Interviewer: The site on this Spirochaetota acylphosphatase mixes nonpolar side chains with arginines, glutamines and exposed backbone. How does a minibinder cover the greasy parts while accommodating polar groups that would otherwise face water?

The target sequence is: MPGSDEPRETAFLALVRGRVQGVGFRYEARSFARALGIRGWIMNLSDGGVETFAEGPQPAILRYQAWLRQGPPGAKVESVDITERAPKGTHTTFTIE

The starting binder, 75 residues long, is: SMSMKERLKKIPSMSFEEALKEMKKLLKENPKELKKGLKEIKKAVKNGEISENSAEYLLILAGVAVDELKAEEEQ

A model of the two together, with the target as the first chain:
């Protein structure tokens, strides 16, 4: 049987809480996501958190979800609330908003 | 030598790539001991020894490691 040449696309929205602003979180997330072919965005929230939407191949998305719980050096992630979403298919890259 | 619980508790302080590599190594060496260690980590949350987020990280990272090792075996 031909293999799965096209891994299933998945997507999610996440709210990241903790000491996560001013520590390079968004810049490292973009680098991580782009290296894995993940598209979407990440932004600081006015309440001190970070919000991110990501879509891409399921293996890459699982890696990104894991990374979000760690963050870059200097971050202290206290929680990550993940909500599954349908892939939009409209993002061509990963951006900081 | 370090217990599995102690080995797991060090993983959140590693870089992501080192953490994933270590989790894959633990899974290959002794999957039953790893499973027991992850249960001990969940108890350690209740004792305040590790945060809920770090415990969740370890569980998700173990799942990533399982999936990736399976994919490698199919290549």
């Amino acid at each position: 049987m031909p293999g799965s040449d096209e891994p299933r696309e998945t997507a999610f929205l996440a709210l990241v809480r903790g000491r996560v602003q001013g520590v390079g979180f968004r810049y490292e997330a973009r680098s991580f996501a782009r290296a894995l072919g993940i598209r979407g965005w990440i932004m600081n929230l006015s309440d001190g958190g970070v919000e991110t939407f990501a879509e891409g191949p399921q293996p890459a998305i699982l890696r990104y979800q894991a990374w979000l719980r760690q963050g870059p050096p200097g971050a202290k992630v206290e929680s990550v609330d993940i909500t599954e979403r349908a892939p939009k298919g409209t993002h061509t890259t990963f951006t900081i908003e | 030598s370090m217990s599995m619980k102690e080995r797991l508790k060090k993983i959140p302080s590693m870089s992501f790539e080192e953490a994933l590599k270590e989790m894959k190594k633990l899974l290959k060496e002794n999957p039953k001991e790893l499973k027991k260690g992850l249960k001990e980590i969940k108890k350690a949350v209740k004792n305040g020894e590790i945060s809920e987020n770090s415990a969740e990280y370890l569980l998700i990272l173990a799942g990533v490691a399982v999936d990736e090792l399976k994919a490698e075996e199919e290549q």

Designer: We can approach that by comparing each variant with the parent, meaning the best design so far. Every structure here is a prediction, and every verdict on binding comes from a computed assessment of the interface, with nothing measured. Edits are always to the binder, whose second and fourth helices supply most of the starting contacts.

Interviewer: What does Y57F do in the fourth helix?

Designer: Predicted binding is stronger, and this becomes the parent. Both rings lie against target A66, R69 and Q70, so the hydroxyl appears dispensable, and a less polar ring may sit there more comfortably. Elsewhere, binder P12 gains a backbone hydrogen bond to target Q70, which binder F16 now also leans against. Binder K24 no longer sits near the like charge of target R63, while binder I60 loses contact with target R69.

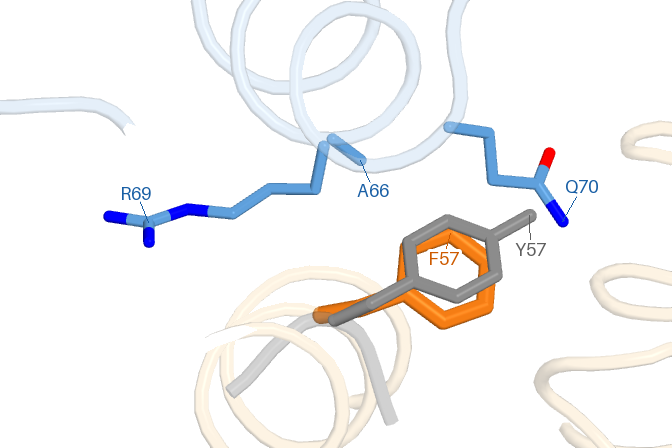
Y57F beside target A66, R69 and Q70, with the old side chain gray, the new one orange and target residues blue. Each close-up shows one of several predicted models, with close polar atoms joined by dashes; some don't hold up in repeat predictions, and the text doesn't count them.

Interviewer: How does N53E+F57Y fare?

Designer: It ranks far worse, so the parent stays. Binder N53, in the fourth helix, had hydrogen-bonded to the backbone of target R69 and V77 and to that arginine's side chain. The variant has no reliable placement on the target. Since the starting design docks with tyrosine at 57, suspicion falls on the glutamate, which lacks asparagine's hydrogen-bond donor.

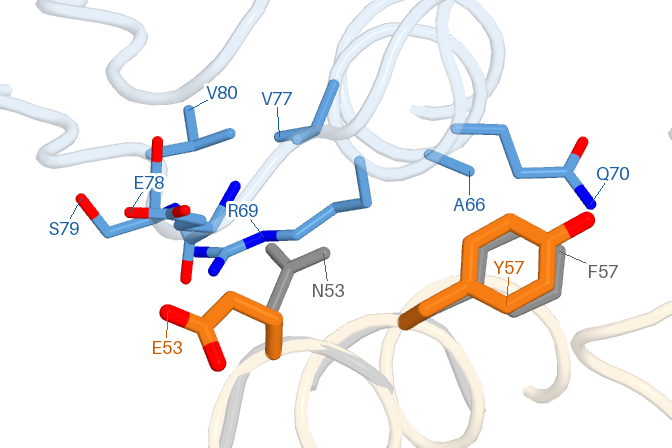
N53E+F57Y laid onto the parent's pose, with target A66, R69, Q70 and V77 through V80.

Interviewer: And P12Y, in the first helix?

Designer: That is a large predicted loss, and proline is retained. Its backbone hydrogen bond to target Q70 gives way to a glancing contact from tyrosine, and binder F16 loses its packing against target R63. Proline may favor a local shape that presents the backbone to the glutamine.

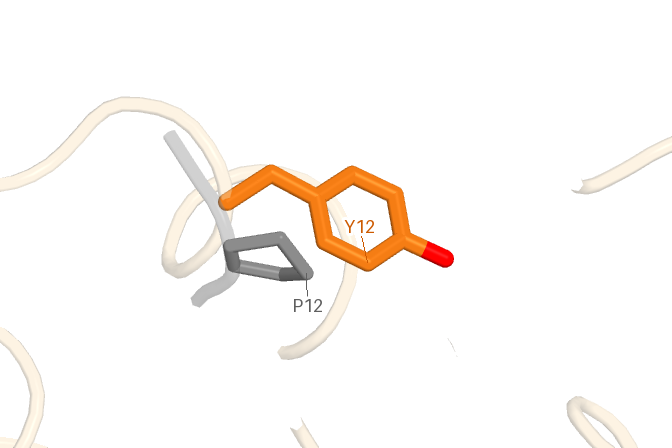
P12Y, with no target residue near enough to be drawn.

Interviewer: What about L59I+E68D, both in the fourth helix?

Designer: The pair is superior by the score, and both edits carry forward. Binder position 59 makes no consistent target contact with either side chain. At 68, the shorter aspartate keeps the salt bridge to target R63, although binder E17 loses its own bridge to that arginine. These contacts don't explain the gain, and neither edit can be credited alone.

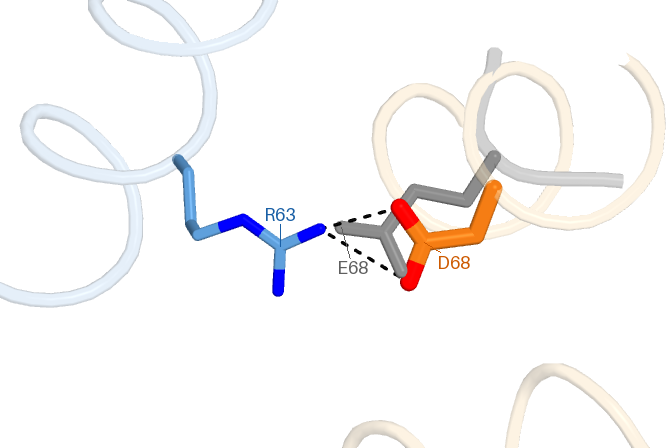
E68D beside target R63.

Interviewer: What happens with D68L?

Designer: Predicted binding is far weaker, so aspartate stays. Leucine cannot replace the salt bridge to target R63, and no dependable complex emerges. That suggests the charge pairing helps locate the binder.

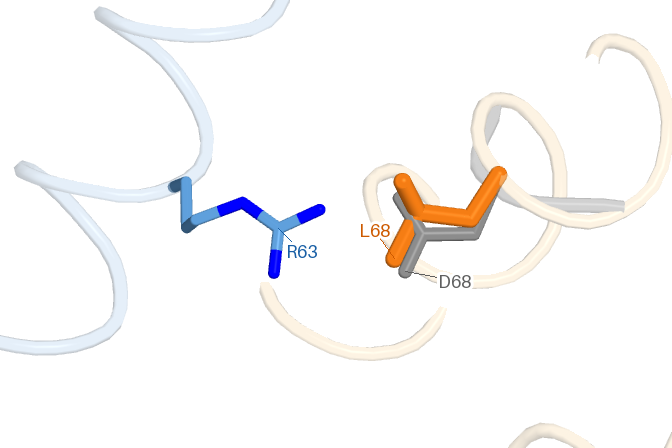
D68L laid onto the parent's pose, beside target R63.

Interviewer: How about F16L+I60M?

Designer: It is a much poorer predicted binder, and neither edit is kept. In the parent, binder F16 reaches from the second helix to target F32, R63, A66 and W67, while binder I60 in the fourth rests on target L62 and A66. The variant's placement is uncertain. Both replacements are hydrophobic, so shape probably matters, but their effects can't be separated here.

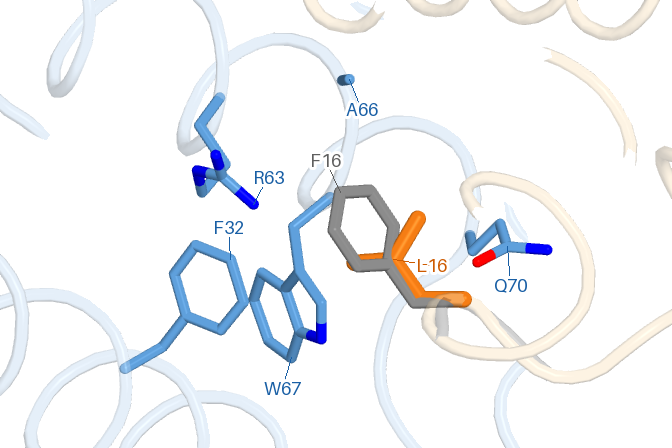
F16L laid onto the parent's pose, with target F32, R63, A66, W67 and Q70.

Interviewer: What does D68N give?

Designer: Another large predicted loss, leaving the parent unchanged. Asparagine is about the size of aspartate but cannot form its salt bridge with target R63, and the binder finds no convincing position. Taken with the leucine result, this points to negative charge as the useful property.

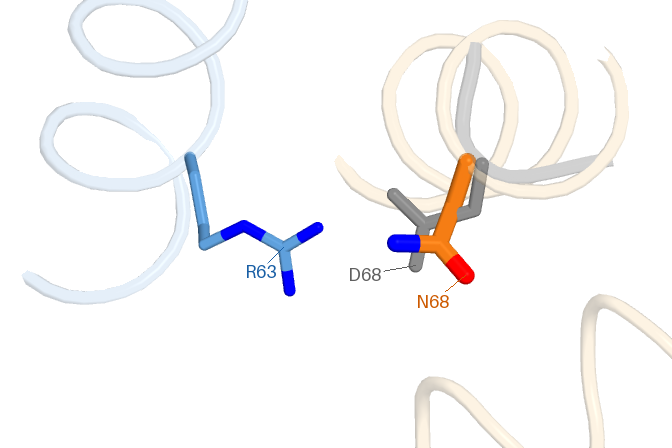
D68N superimposed on the parent's pose, beside target R63.

Interviewer: And M14S+I60L?

Designer: It ranks about level with the parent, which stays. Binder M14, in a loop, has a backbone hydrogen bond to target Q70, whereas serine only grazes it. Binder P12 also loses its bond to that glutamine, but binder S13 gains one. At 60, leucine keeps target A66 and trades target L62 for Q65. The new contacts may compensate for the old.

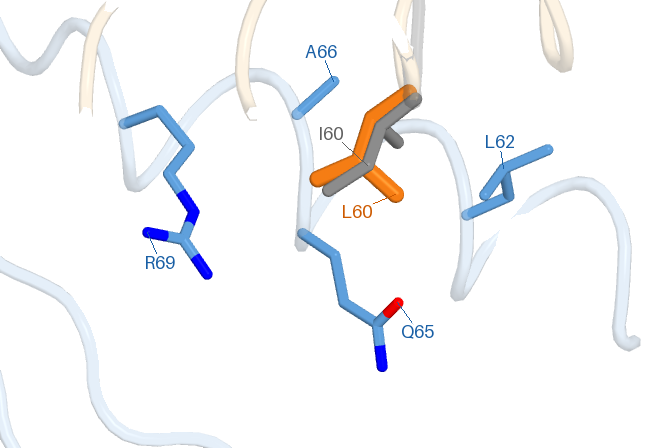
I60L with target L62, Q65, A66 and R69.

Interviewer: Where does F57D land?

Designer: It is far inferior by the score and is dropped. The ring covering target A66, R69 and Q70 becomes a small carboxylate, and the docking becomes unreliable. A nearby arginine apparently isn't enough to make an acid welcome at a packing position.

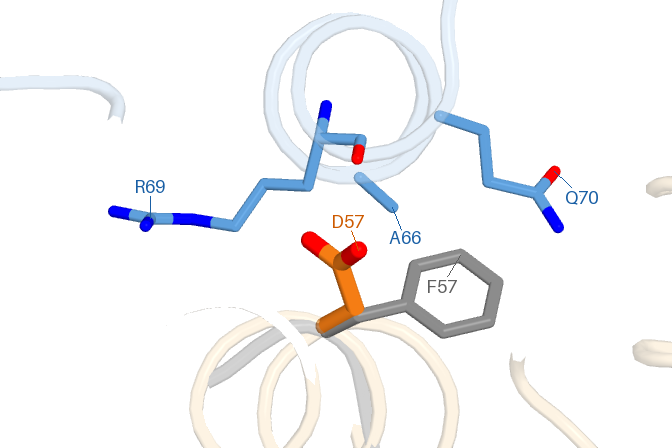
F57D laid onto the parent's pose, with target A66, R69 and Q70.

Interviewer: And F57A?

Designer: Predicted binding is again far weaker, so phenylalanine remains. Alanine removes most of the surface that met those same target residues, and no trustworthy arrangement is found. Because it adds no charge, losing the ring seems sufficient to do the damage.

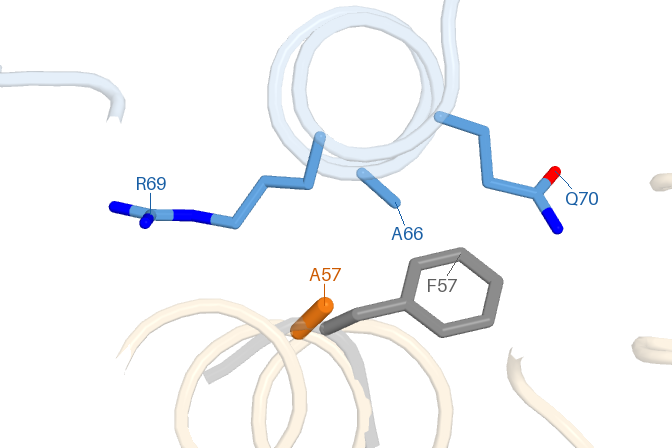
F57A superimposed on the parent's pose, with target A66, R69 and Q70.

Interviewer: What comes of N53D?

Designer: It ranks far worse and is set aside. The parent's asparagine nestles against target R69, V77 and E78 and bonds to the target backbone, while the variant cannot be placed with confidence. Aspartate has a similar shape but, like glutamate, cannot donate hydrogen bonds to backbone carbonyls. Repulsion from target E78 might also contribute.

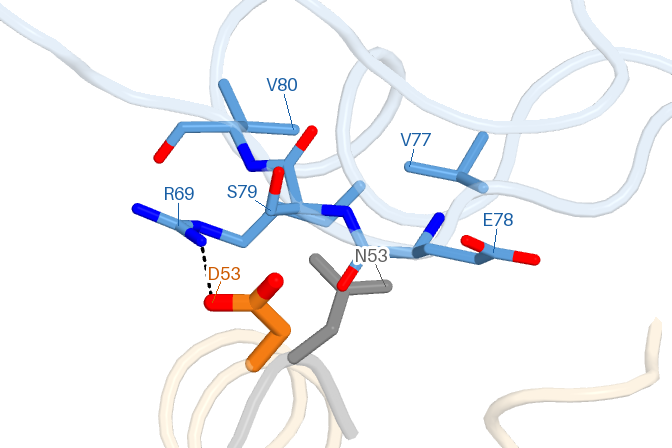
N53D with target R69, V77, E78, S79 and V80.

Interviewer: How does F57H compare?

Designer: It is a far poorer predicted binder, and the parent holds. Histidine still meets target R69 and Q70, and adds hydrogen bonds to that glutamine and the backbone of target A66. Binder N53 and I60 even gain contacts with target S79 and R69, respectively. But the ring's packing against target A66 is gone. The new bonds may not repay the cost of taking a polar ring out of water.

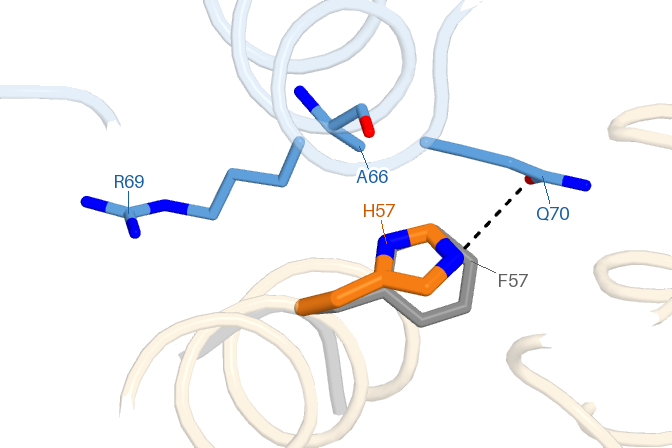
F57H with target A66, R69 and Q70.

Interviewer: What about D67I, in the fourth helix?

Designer: That is a predicted gain, and it becomes the parent. Aspartate only brushes target Q58, P59 and L62, whereas isoleucine settles against the proline. A branched hydrocarbon plausibly suits that nonpolar ring better than a charged group does.

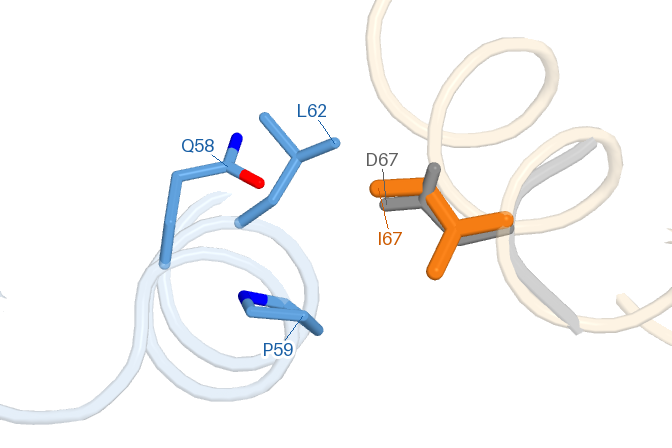
D67I with target Q58, P59 and L62.

Interviewer: What does E56I do in the same helix?

Designer: Predicted binding is essentially unchanged, so glutamate stays. Both side chains lie against target R69. This contact seems to depend more on packing than on charge, and the glutamate shows no salt bridge to lose.

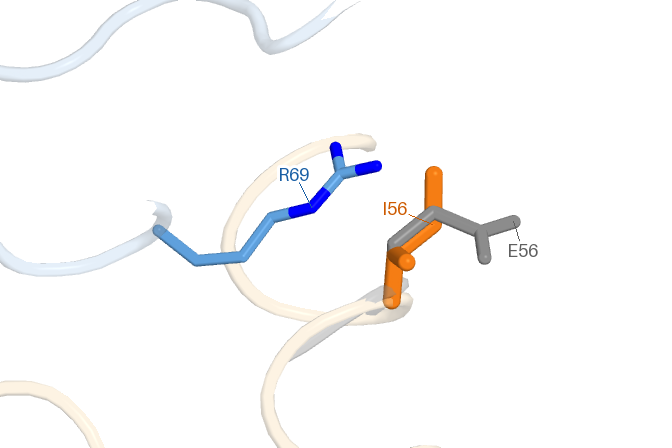
E56I beside target R69.

Interviewer: And F16L on its own?

Designer: It ranks worse and isn't adopted. Leucine keeps target F32 and W67 but loses target R63 and A66, along with the backbone hydrogen bond to target Q70. Packing also lapses between binder N53 and target V77, and between binder I60 and target L62. Leucine probably underfills the site. The loss is milder than with F16L+I60M, hinting that methionine contributed there, though the parents differ.

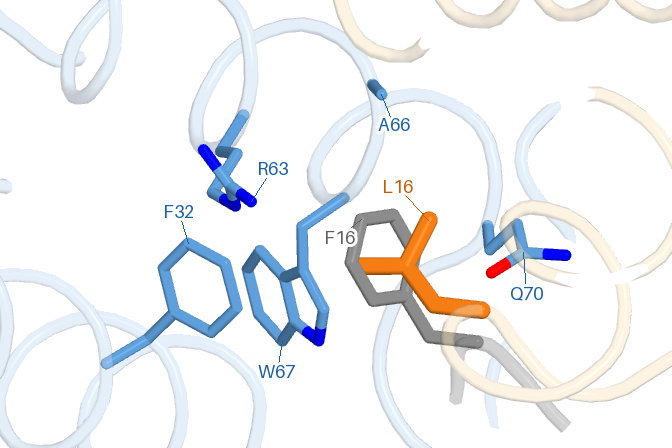
F16L with target F32, R63, A66, W67 and Q70.

Interviewer: How does F16W+F57L turn out?

Designer: It is far inferior by the score, so both phenylalanines remain. Tryptophan keeps most of the old contacts but loses target R63. Leucine reaches target A66 and R69 but misses target Q70, which also loses its hydrogen bond with the backbone of binder P12. Either edit, or both, could be spoiling the fit.

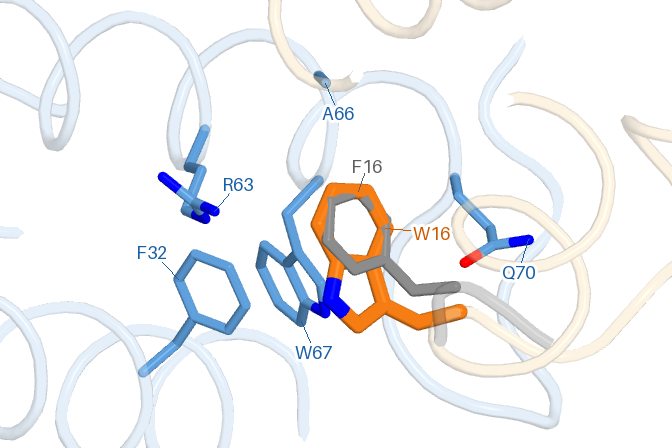
F16W with target F32, R63, A66, W67 and Q70.

Interviewer: What about G63F, in the fourth helix?

Designer: It ranks about the same, and the parent is retained. Glycine skims target L62, and phenylalanine finds no lasting target contact. The extra hydrophobic bulk seems to have nothing to cover.

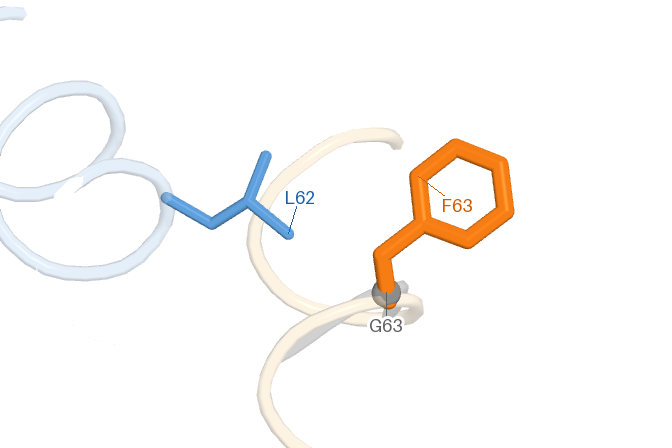
G63F beside target L62.

Interviewer: Which design comes out best overall?

Designer: The one carrying Y57F+L59I+D67I+E68D. It ranks far better than the start, and its interface is predicted with confidence.

Its sequence is: SMSMKERLKKIPSMSFEEALKEMKKLLKENPKELKKGLKEIKKAVKNGEISENSAEFLIILAGVAVIDLKAEEEQ

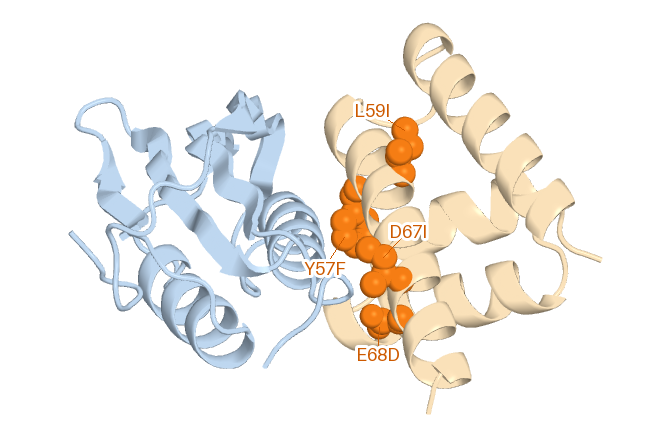
The whole final complex, with the target pale blue, the binder pale orange and side chains that differ from the start as orange spheres.

Interviewer: So what does this target want from a binder?

Designer: The predictions favor phenylalanine at binder position 16, against target F32, R63, A66 and W67, and at 57, across target A66, R69 and Q70. Around those rings they favor specific polar partners: asparagine at 53 for the backbone of target R69 and V77, an acid at 68 for target R63, and the backbone around binder P12 and M14 for target Q70. Aliphatic side chains at binder positions 60, 64 and 67 extend the packing along the target helix toward its P59.

Binder positions 56 and 63 tolerate the replacements tried, without predicted benefit. The predictions argue against shrinking either phenylalanine, making 57 polar, putting an acid at 53, neutralizing 68 or replacing the proline at 12 with tyrosine.